Editing a minibinder against a Mucilaginibacter PylC N-terminal domain-containing protein

The target is a PylC N-terminal domain-containing protein from Mucilaginibacter.

Target sequence: MKVLITGASSAAAYQLKSKIGAQQVILGDYTDLPGVMLQSGQMIKLPEPADPAYVHKILSLCMDRGITHVYTTQQTEFELLHQANQLFEEYGINILAATDEIR

Starting binder sequence: SSEAERLIREMEKLAKILQKIAEETKDVRIAKIIYGNLLEYDAIKKRLEKNPNSEEVIKRGKKFLEELEEAVVEIKKEFEEEKEEEEEEEN

Predicted starting complex, target first:
Amino acid sequence: MKVLITGASSAAAYQLKSKIGAQQVILGDYTDLPGVMLQSGQMIKLPEPADPAYVHKILSLCMDRGITHVYTTQQTEFELLHQANQLFEEYGINILAATDEIR
Amino acid sequence: SSEAERLIREMEKLAKILQKIAEETKDVRIAKIIYGNLLEYDAIKKRLEKNPNSEEVIKRGKKFLEELEEAVVEIKKEFEEEKEEEEEEEN
Repeated sequence: MKVLITGASSAAAYQLKSKIGAQQVILGDYTDLPGVMLQSGQMIKLPEPADPAYVHKILSLCMDRGITHVYTTQQTEFELLHQANQLFEEYGINILAATDEIR
Repeated sequence: SSEAERLIREMEKLAKILQKIAEETKDVRIAKIIYGNLLEYDAIKKRLEKNPNSEEVIKRGKKFLEELEEAVVEIKKEFEEEKEEEEEEEN
């Protein structure tokens, strides 16, 4: 199980990372990320939700990295990815709202 | 210049310490402070690489290295406090 959590600097991402375990988690964000965190593989740069290829790029990242769960920290991320939920399910990828898991 | 190279090497050592803490901390406040320092490190490193003989850039790099050393000391202290709180909750 490998988990992508969006909003790399958000409280929700860190709460969920603590709950899941850091070894299973990659944090992602479309904002600038520290080079050493990218080099270590603990963070990845994400496409912007406004990118016309957003869904396709997220799917490709998941396939390349073996990600099985994507926890979104922004509503727009969830809505865009969940609209294509059947596609993600075909590749064994669950799209989830991070706030639902934290409560 | 060899001074620019020295500054980059010293800052990199500290950046790796901060990277490890950021991976382990459960406190988003600590993580955000680390990310800010690491992003400034990225910027200063880039300037030193592009202008390795600029007195202005070297002076900024030296000042930043001092700031980064101080930040690492403070961040380590806060991270140790986080670990102590976790142990107390488990006991």

All structures and binding effects described here are computed predictions, not measurements.

1. The first round applies K32->L + L39->Y to the starting binder, which serves as the template until a variant improves on it. In binder helix 2, K32 grazes target S9, while L39 rests against target D32, L33 and P34. Predicted affinity falls sharply. L32 meets target A11, and Y39 hydrogen-bonds to target S9 and lies against P34 and M37, while helix 1 loses its backbone hydrogen bonds to target K17. The larger ring may displace the binder, although neither edit is tested alone.

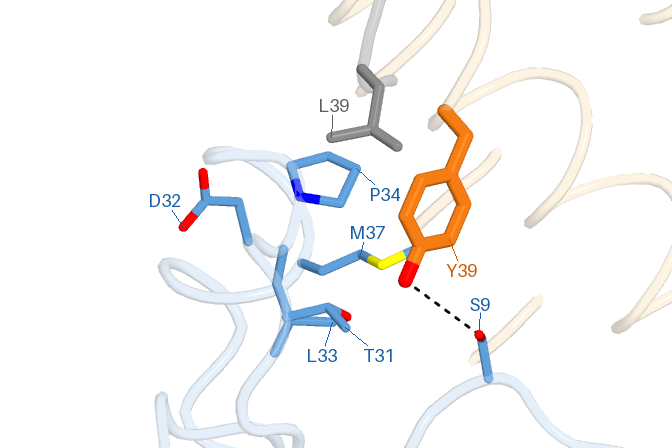
L39->Y near target S9, D32, L33, P34 and M37, with the old side chain in gray, the new one in orange and target residues in blue. Only one of the repeated predictions is pictured each time, with dashes for its possible hydrogen bonds; the text counts only contacts that most of the models share.

2. Q19->F + A22->L + L38->Q alters two helices. In helix 1, Q19 touches target V36 and M37, and A22 touches M37 and makes a backbone hydrogen bond to target K17. In helix 2, L38 covers target P34 and V36. Relative to the template, the edits greatly weaken the modelled association. The variant cannot be placed reliably, so crowding near target M37 is only a possible cause.

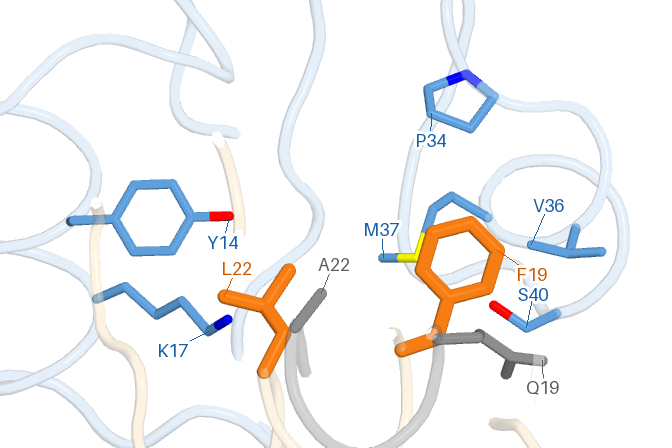
Q19->F + A22->L laid onto the template's pose, near target Y14, K17, V36 and M37.

3. In A15->N + L39->K, the helix 1 alanine being replaced just reaches target V36, and the leucine lies along target loop residues D32 to P34. The prediction is a much worse binder. No dependable binding geometry emerges, but both edits put polar groups where nonpolar contact may be needed.

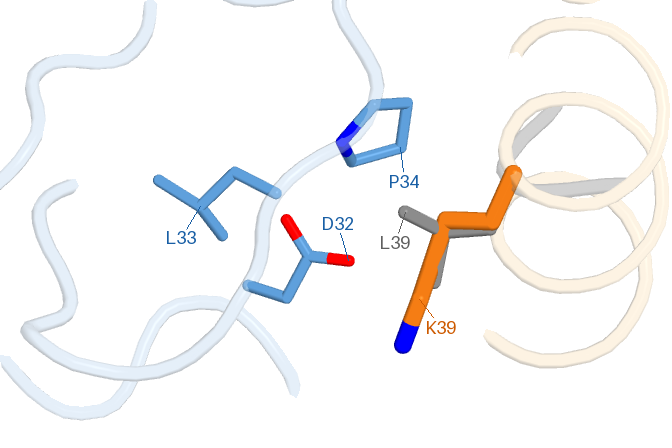
L39->K beside target D32, L33 and P34.

4. Q19->M + L39->T changes the binder's contacts with target V36 and M37 and with target D32 to P34, respectively. The expected effect on affinity is strongly detrimental. M19 keeps both partners, but T39 only brushes target P34. The short, branched threonine probably cannot cover the loop as leucine does.

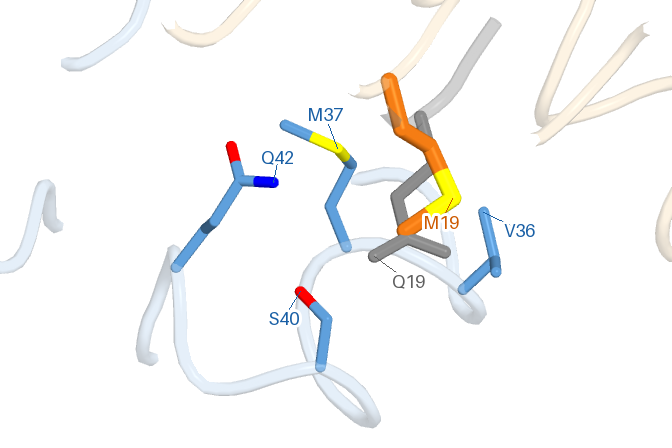
Q19->M among target V36, M37, S40 and Q42.

5. K32->R + D42->G replaces two helix 2 residues: K32, which grazes target S9, and D42, which hydrogen-bonds to the backbone of target G35. The variant shows greatly reduced predicted binding. Its placement is uncertain, but glycine has no side chain to make that bond and may also loosen the helix.

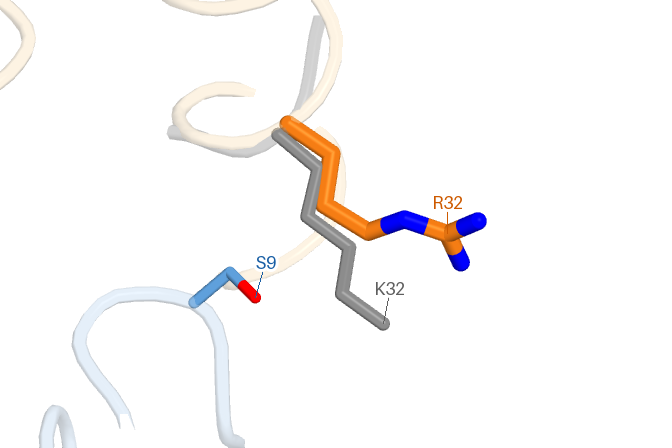
K32->R laid onto the template's pose, beside target S9.

6. Y35->F + A43->K also falls in helix 2. Y35 sits among target S9, Y14, P34 and M43 and hydrogen-bonds to Y14, while A43 has no lasting target contact. Predicted affinity increases, and this variant becomes the template. F35 keeps target S9, P34 and M43 and trades Y14 for L33, while K43 stays out of contact. A ring without a hydroxyl plausibly suits this largely nonpolar patch, though K43 could contribute indirectly.

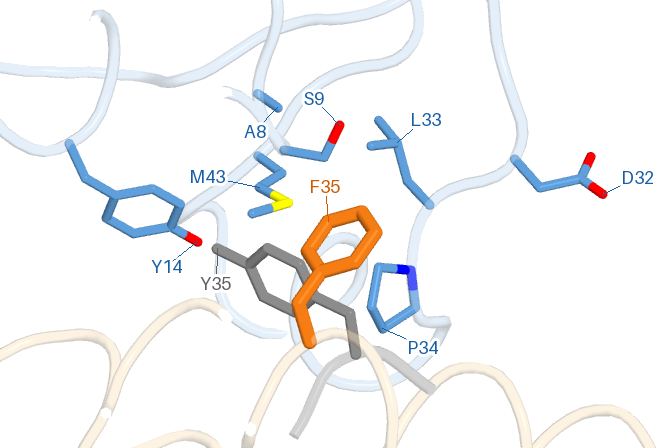
Y35->F among target S9, Y14, L33, P34 and M43.

7. The next round tries Q19->F + V28->F. In the new template, Q19 touches target V36, M37 and S40 and hydrogen-bonds to S40, while V28 in helix 2 meets target A11 and Y14. The modelled association is far weaker than the template's. F19 retains the packing without the hydrogen bond, and F28 adds target S9 and S10, but contacts with target K17, S18 and Q42 disappear. The two rings may push the end of helix 1 away.

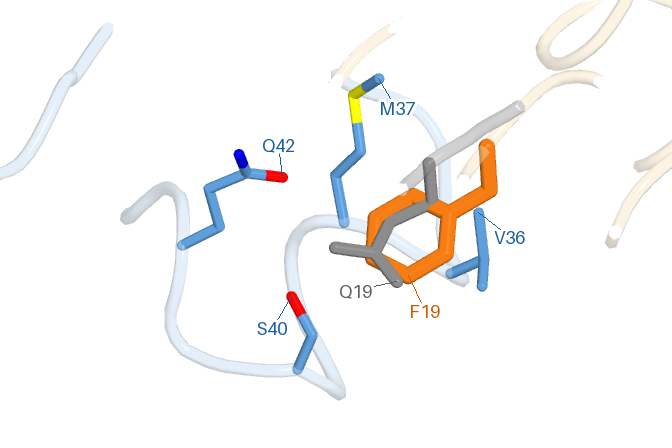
Q19->F among target V36, M37, S40 and Q42.

8. E23->A + L38->G shortens E23 in helix 1, which lies against target Q42, and L38, which now covers target P34, V36 and M37. The change is predicted to be roughly neutral. G38 only skims target P34, but A23 makes a backbone hydrogen bond to target K17, and binder Q19 gains a hydrogen bond to target Q42. Either the leucine contributes little or the new bonds offset its loss. The template is kept.

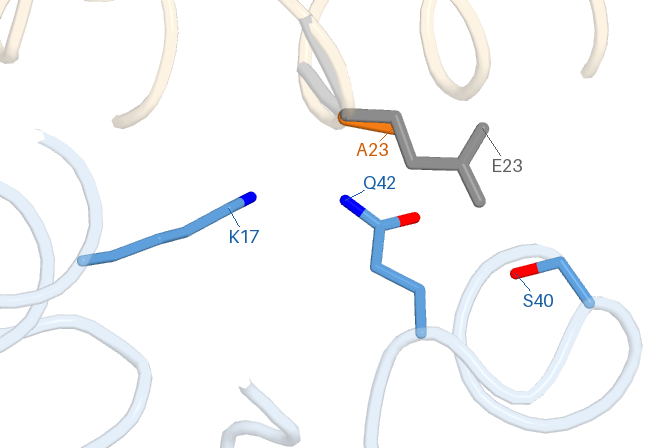
E23->A near target K17, S40 and Q42.

9. L38->F + D42->R replaces the leucine over target P34, V36 and M37 and the aspartate bonded to the backbone of target G35. The computed effect on affinity is severely detrimental. The complex has no reliable geometry to inspect. Both side chains grow, and arginine cannot accept a hydrogen bond as aspartate can, so crowding and a lost bond are each plausible.

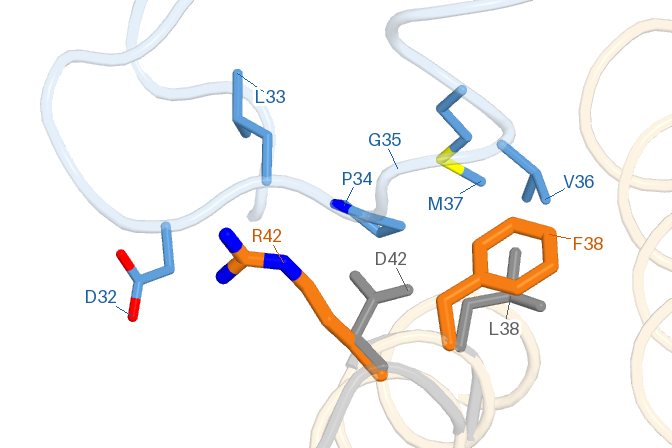
L38->F + D42->R laid onto the template's pose, along target D32 to M37.

10. E78->L + E90->A removes two charges from binder helix 3, where neither residue steadily touches the target. The variant shows essentially unchanged binding in the prediction and is not carried forward. The new residues make no steady contact either, which probably explains the result.

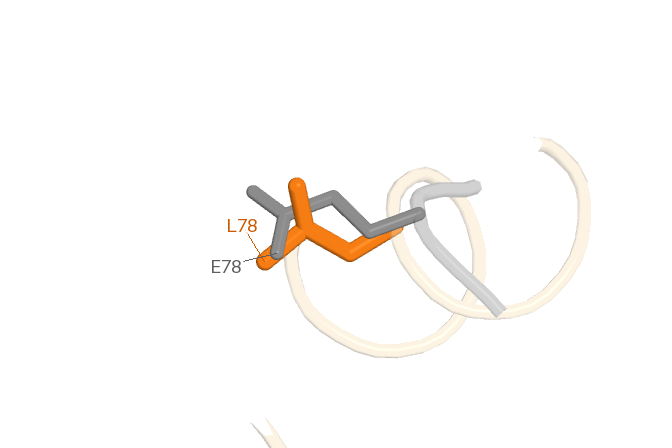
E78->L, with no target residue close enough to draw.

11. K32->M + I58->L replaces the lysine that grazes target S9 and a helix 3 residue outside the interface. Predicted affinity increases, and both edits enter the template. M32 lies against target S9, S10 and Y14, L58 remains out of contact, and binder K26 lets go of target S18. A flexible, uncharged chain may fit this surface better than lysine, although an effect of L58 on the fold cannot be excluded.

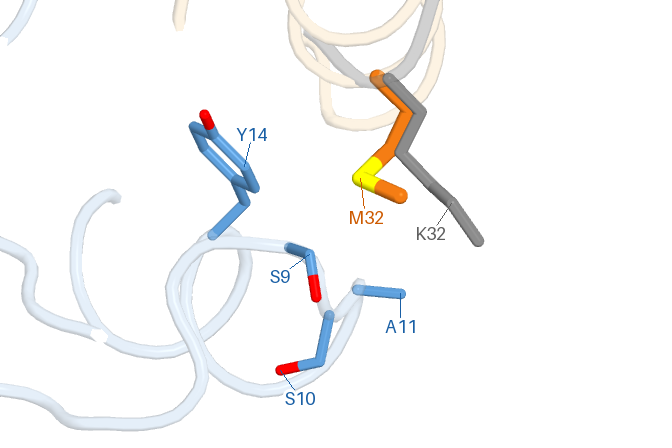
K32->M beside target S9, S10, A11 and Y14.

12. I33->T + E55->P changes residues in helices 2 and 3 that have no persistent target partner. Relative to the template, the edits leave the modelled association about the same, and they are not kept. Neither new residue engages the target, and the fold appears to tolerate both.

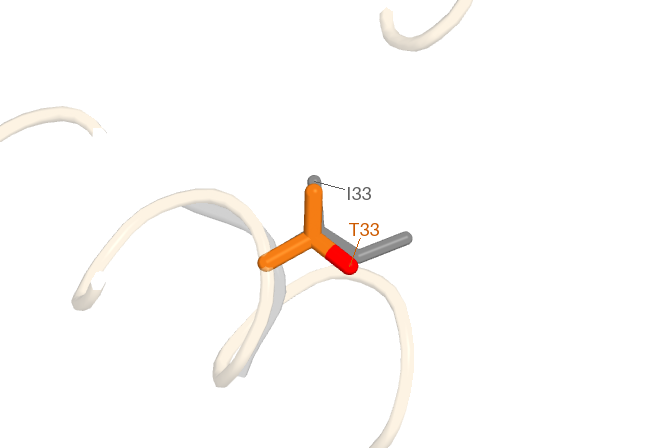
I33->T, with no target residue near enough to show.

13. A15->I + N53->P replaces the alanine at the edge of target V36 and a binder loop residue with no steady target contact. The prediction is a worse binder. I15 presses on target V36, and P53 makes no contact. Hydrogen bonds form from binder Q19 to target V36 and from binder E23 to target Q42, but Q19 loses its packing on target S40 and its backbone bond to Q42, and binder A22 loses its bond to target K17. The added bulk may shift helix 1 unfavorably.

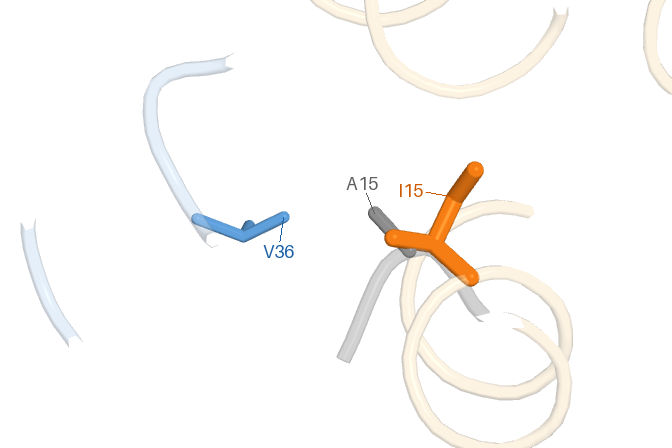
A15->I beside target V36.

14. Q19->A + L38->G + N53->P combines that loop edit with two smaller side chains. Q19 touches target V36, M37 and S40 and bonds to S40 and Q42, while L38 covers target P34, V36 and M37. The expected effect on affinity is beneficial, and all three edits join the template. A19 keeps target V36 and the backbone bond to Q42, G38 skims target P34, and P53 stays clear. Binder K16 now reaches target V36, and E23 gains a backbone bond to target K17. Less bulk may let helix 1 settle better, but no single edit can take the credit.

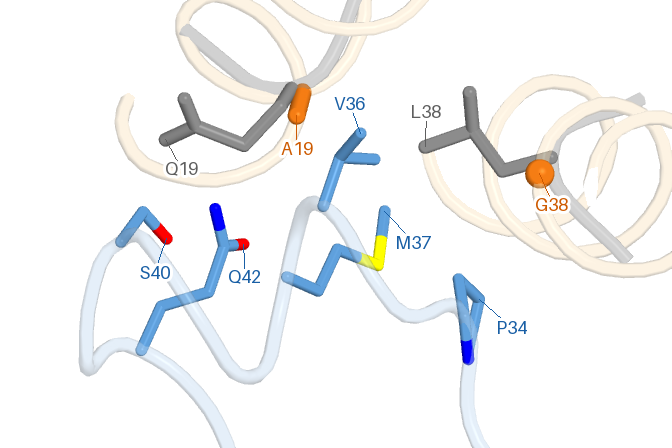
Q19->A + L38->G around target P34, V36, M37, S40 and Q42.

15. A15->L + A19->Q enlarges two binder alanines that now both touch target V36, with A19 also making the backbone bond to target Q42. The variant shows much poorer predicted binding. Q19 still meets target V36, but L15 scarcely does, binder K16 loses it, and both backbone bonds to target K17 vanish. As in round 13, larger side chains seem to disturb the seating of helix 1.

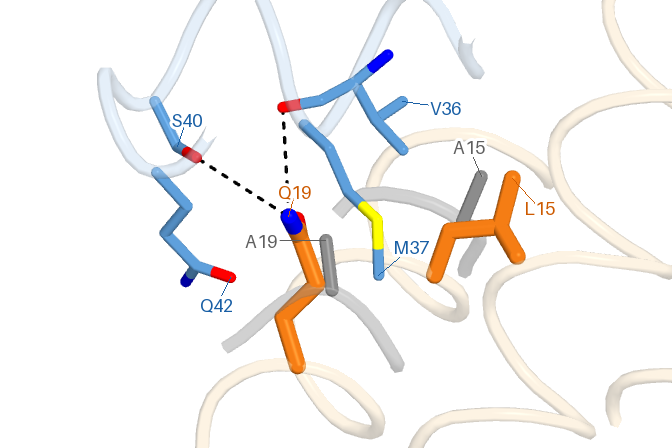
A15->L + A19->Q near target V36, M37, S40 and Q42.

16. E23->H + L39->W replaces the glutamate that touches target Q42 and makes a backbone bond to target K17, along with the leucine on target D32 to P34. Computed affinity decreases steeply. H23 preserves both contacts, whereas W39 leaves target D32 and L33 and rests on S9 and P34. Binder F35 also slips off target L33, and A19 loses its bond to target Q42. The resemblance to round 1 suggests that a large ring does not fit the leucine's site.

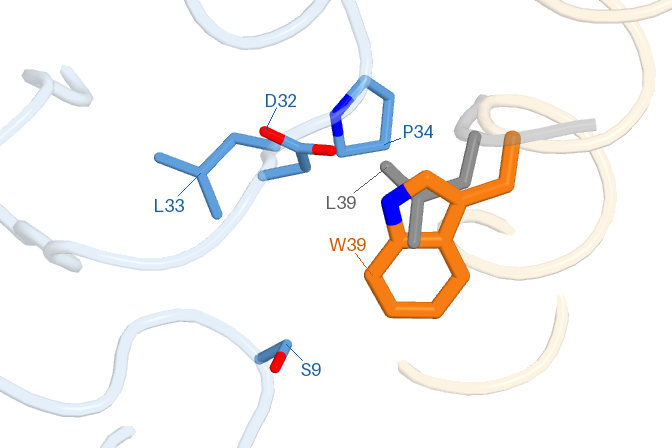
L39->W beside target S9, D32, L33 and P34.

17. I34->R + L39->Y alters the helix 2 isoleucine that touches target M37 and the leucine on target D32 to P34. The edits are predicted to weaken the association greatly. No trustworthy arrangement is found, so contacts cannot explain the loss, though a charge beside methionine and a ring at binder position 39 could both be unfavorable.

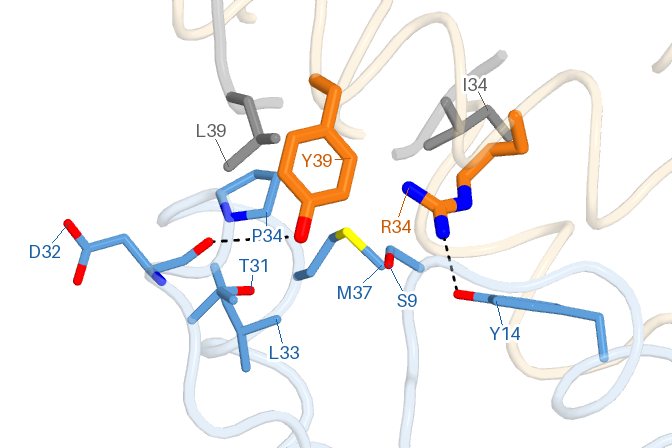
I34->R + L39->Y near target S9, Y14, D32, L33, P34 and M37.

18. I34->M + G38->V changes the same isoleucine on target M37 and the glycine that skims target P34. The model indicates a far worse binder. M34 has no steady partner, while V38 meets target P34 and M37. Binder E23 gains a salt bridge to target K17, yet A15 and A19 lose target V36, and L39 loses target D32. Branched valine may wedge the surfaces out of register, at a cost the new contacts do not repay.

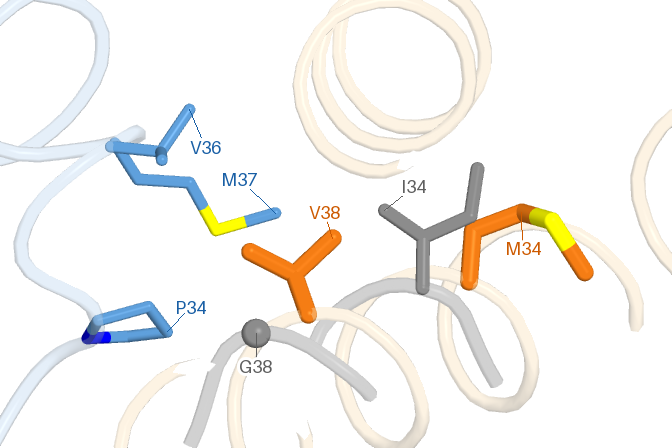
I34->M + G38->V beside target P34, V36 and M37.

19. D42->N + K59->R replaces the aspartate bonded to target G35 and a helix 3 lysine outside the interface. Little or no effect on affinity is expected, and the template stands. N42 bonds to the backbone of target L33 and G35 and touches P34, while R59 makes no steady contact. Hydrogen bonding therefore seems to matter more here than negative charge.

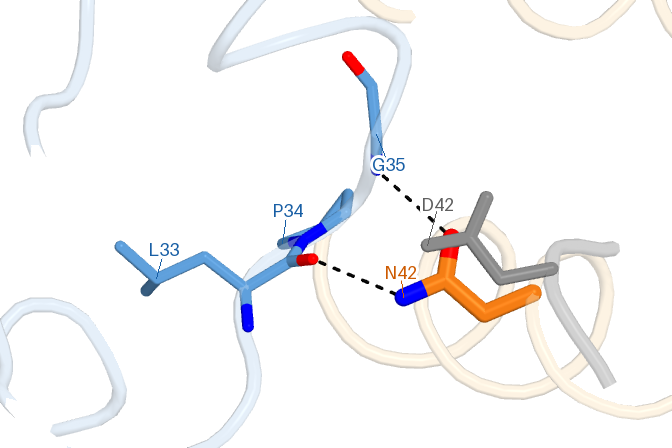
D42->N beside target L33, P34 and G35.

The best design overall comes from round 14 and carries Q19->A + K32->M + Y35->F + L38->G + A43->K + N53->P + I58->L. It is predicted to bind far better than the starting design, and its interface is modelled with confidence.

Final binder sequence: SSEAERLIREMEKLAKILAKIAEETKDVRIAMIIFGNGLEYDKIKKRLEKNPPSEEVLKRGKKFLEELEEAVVEIKKEFEEEKEEEEEEEN

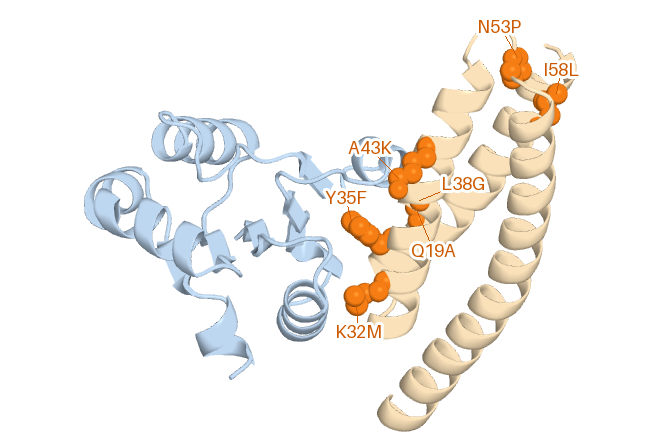
The final complex, with the target in pale blue, the binder in pale orange and the side chains that differ from the start as orange spheres.

The predictions favor a binder whose helix 2 presents closely fitted nonpolar side chains to this target. Binder F35 sits among target S9, L33, P34 and M43, and binder L39 covers target D32 to P34. Binder V28, A31 and M32 gather around target Y14, while binder I34 meets target M37. Binder position 42 suits a short hydrogen-bonding side chain, aspartate or asparagine, directed at the backbone of target G35.

Around target P34 and V36, the predictions favor small binder residues: alanine at 15 and 19, and glycine at 38. These appear to leave room for the helix 1 backbone hydrogen bonds, from binder A19 to target Q42 and from binder A22 and E23 to target K17.

The predictions argue against replacing binder L39, since every variant with an aromatic, charged or short polar residue there fares much worse. They also disfavor added bulk at binder positions 15, 19, 28 and 38, replacement of I34, and glycine or arginine at 42. Because every round combines edits, these preferences are inferences, but together they suggest that a new contact is seldom worth displacing the rest of the interface.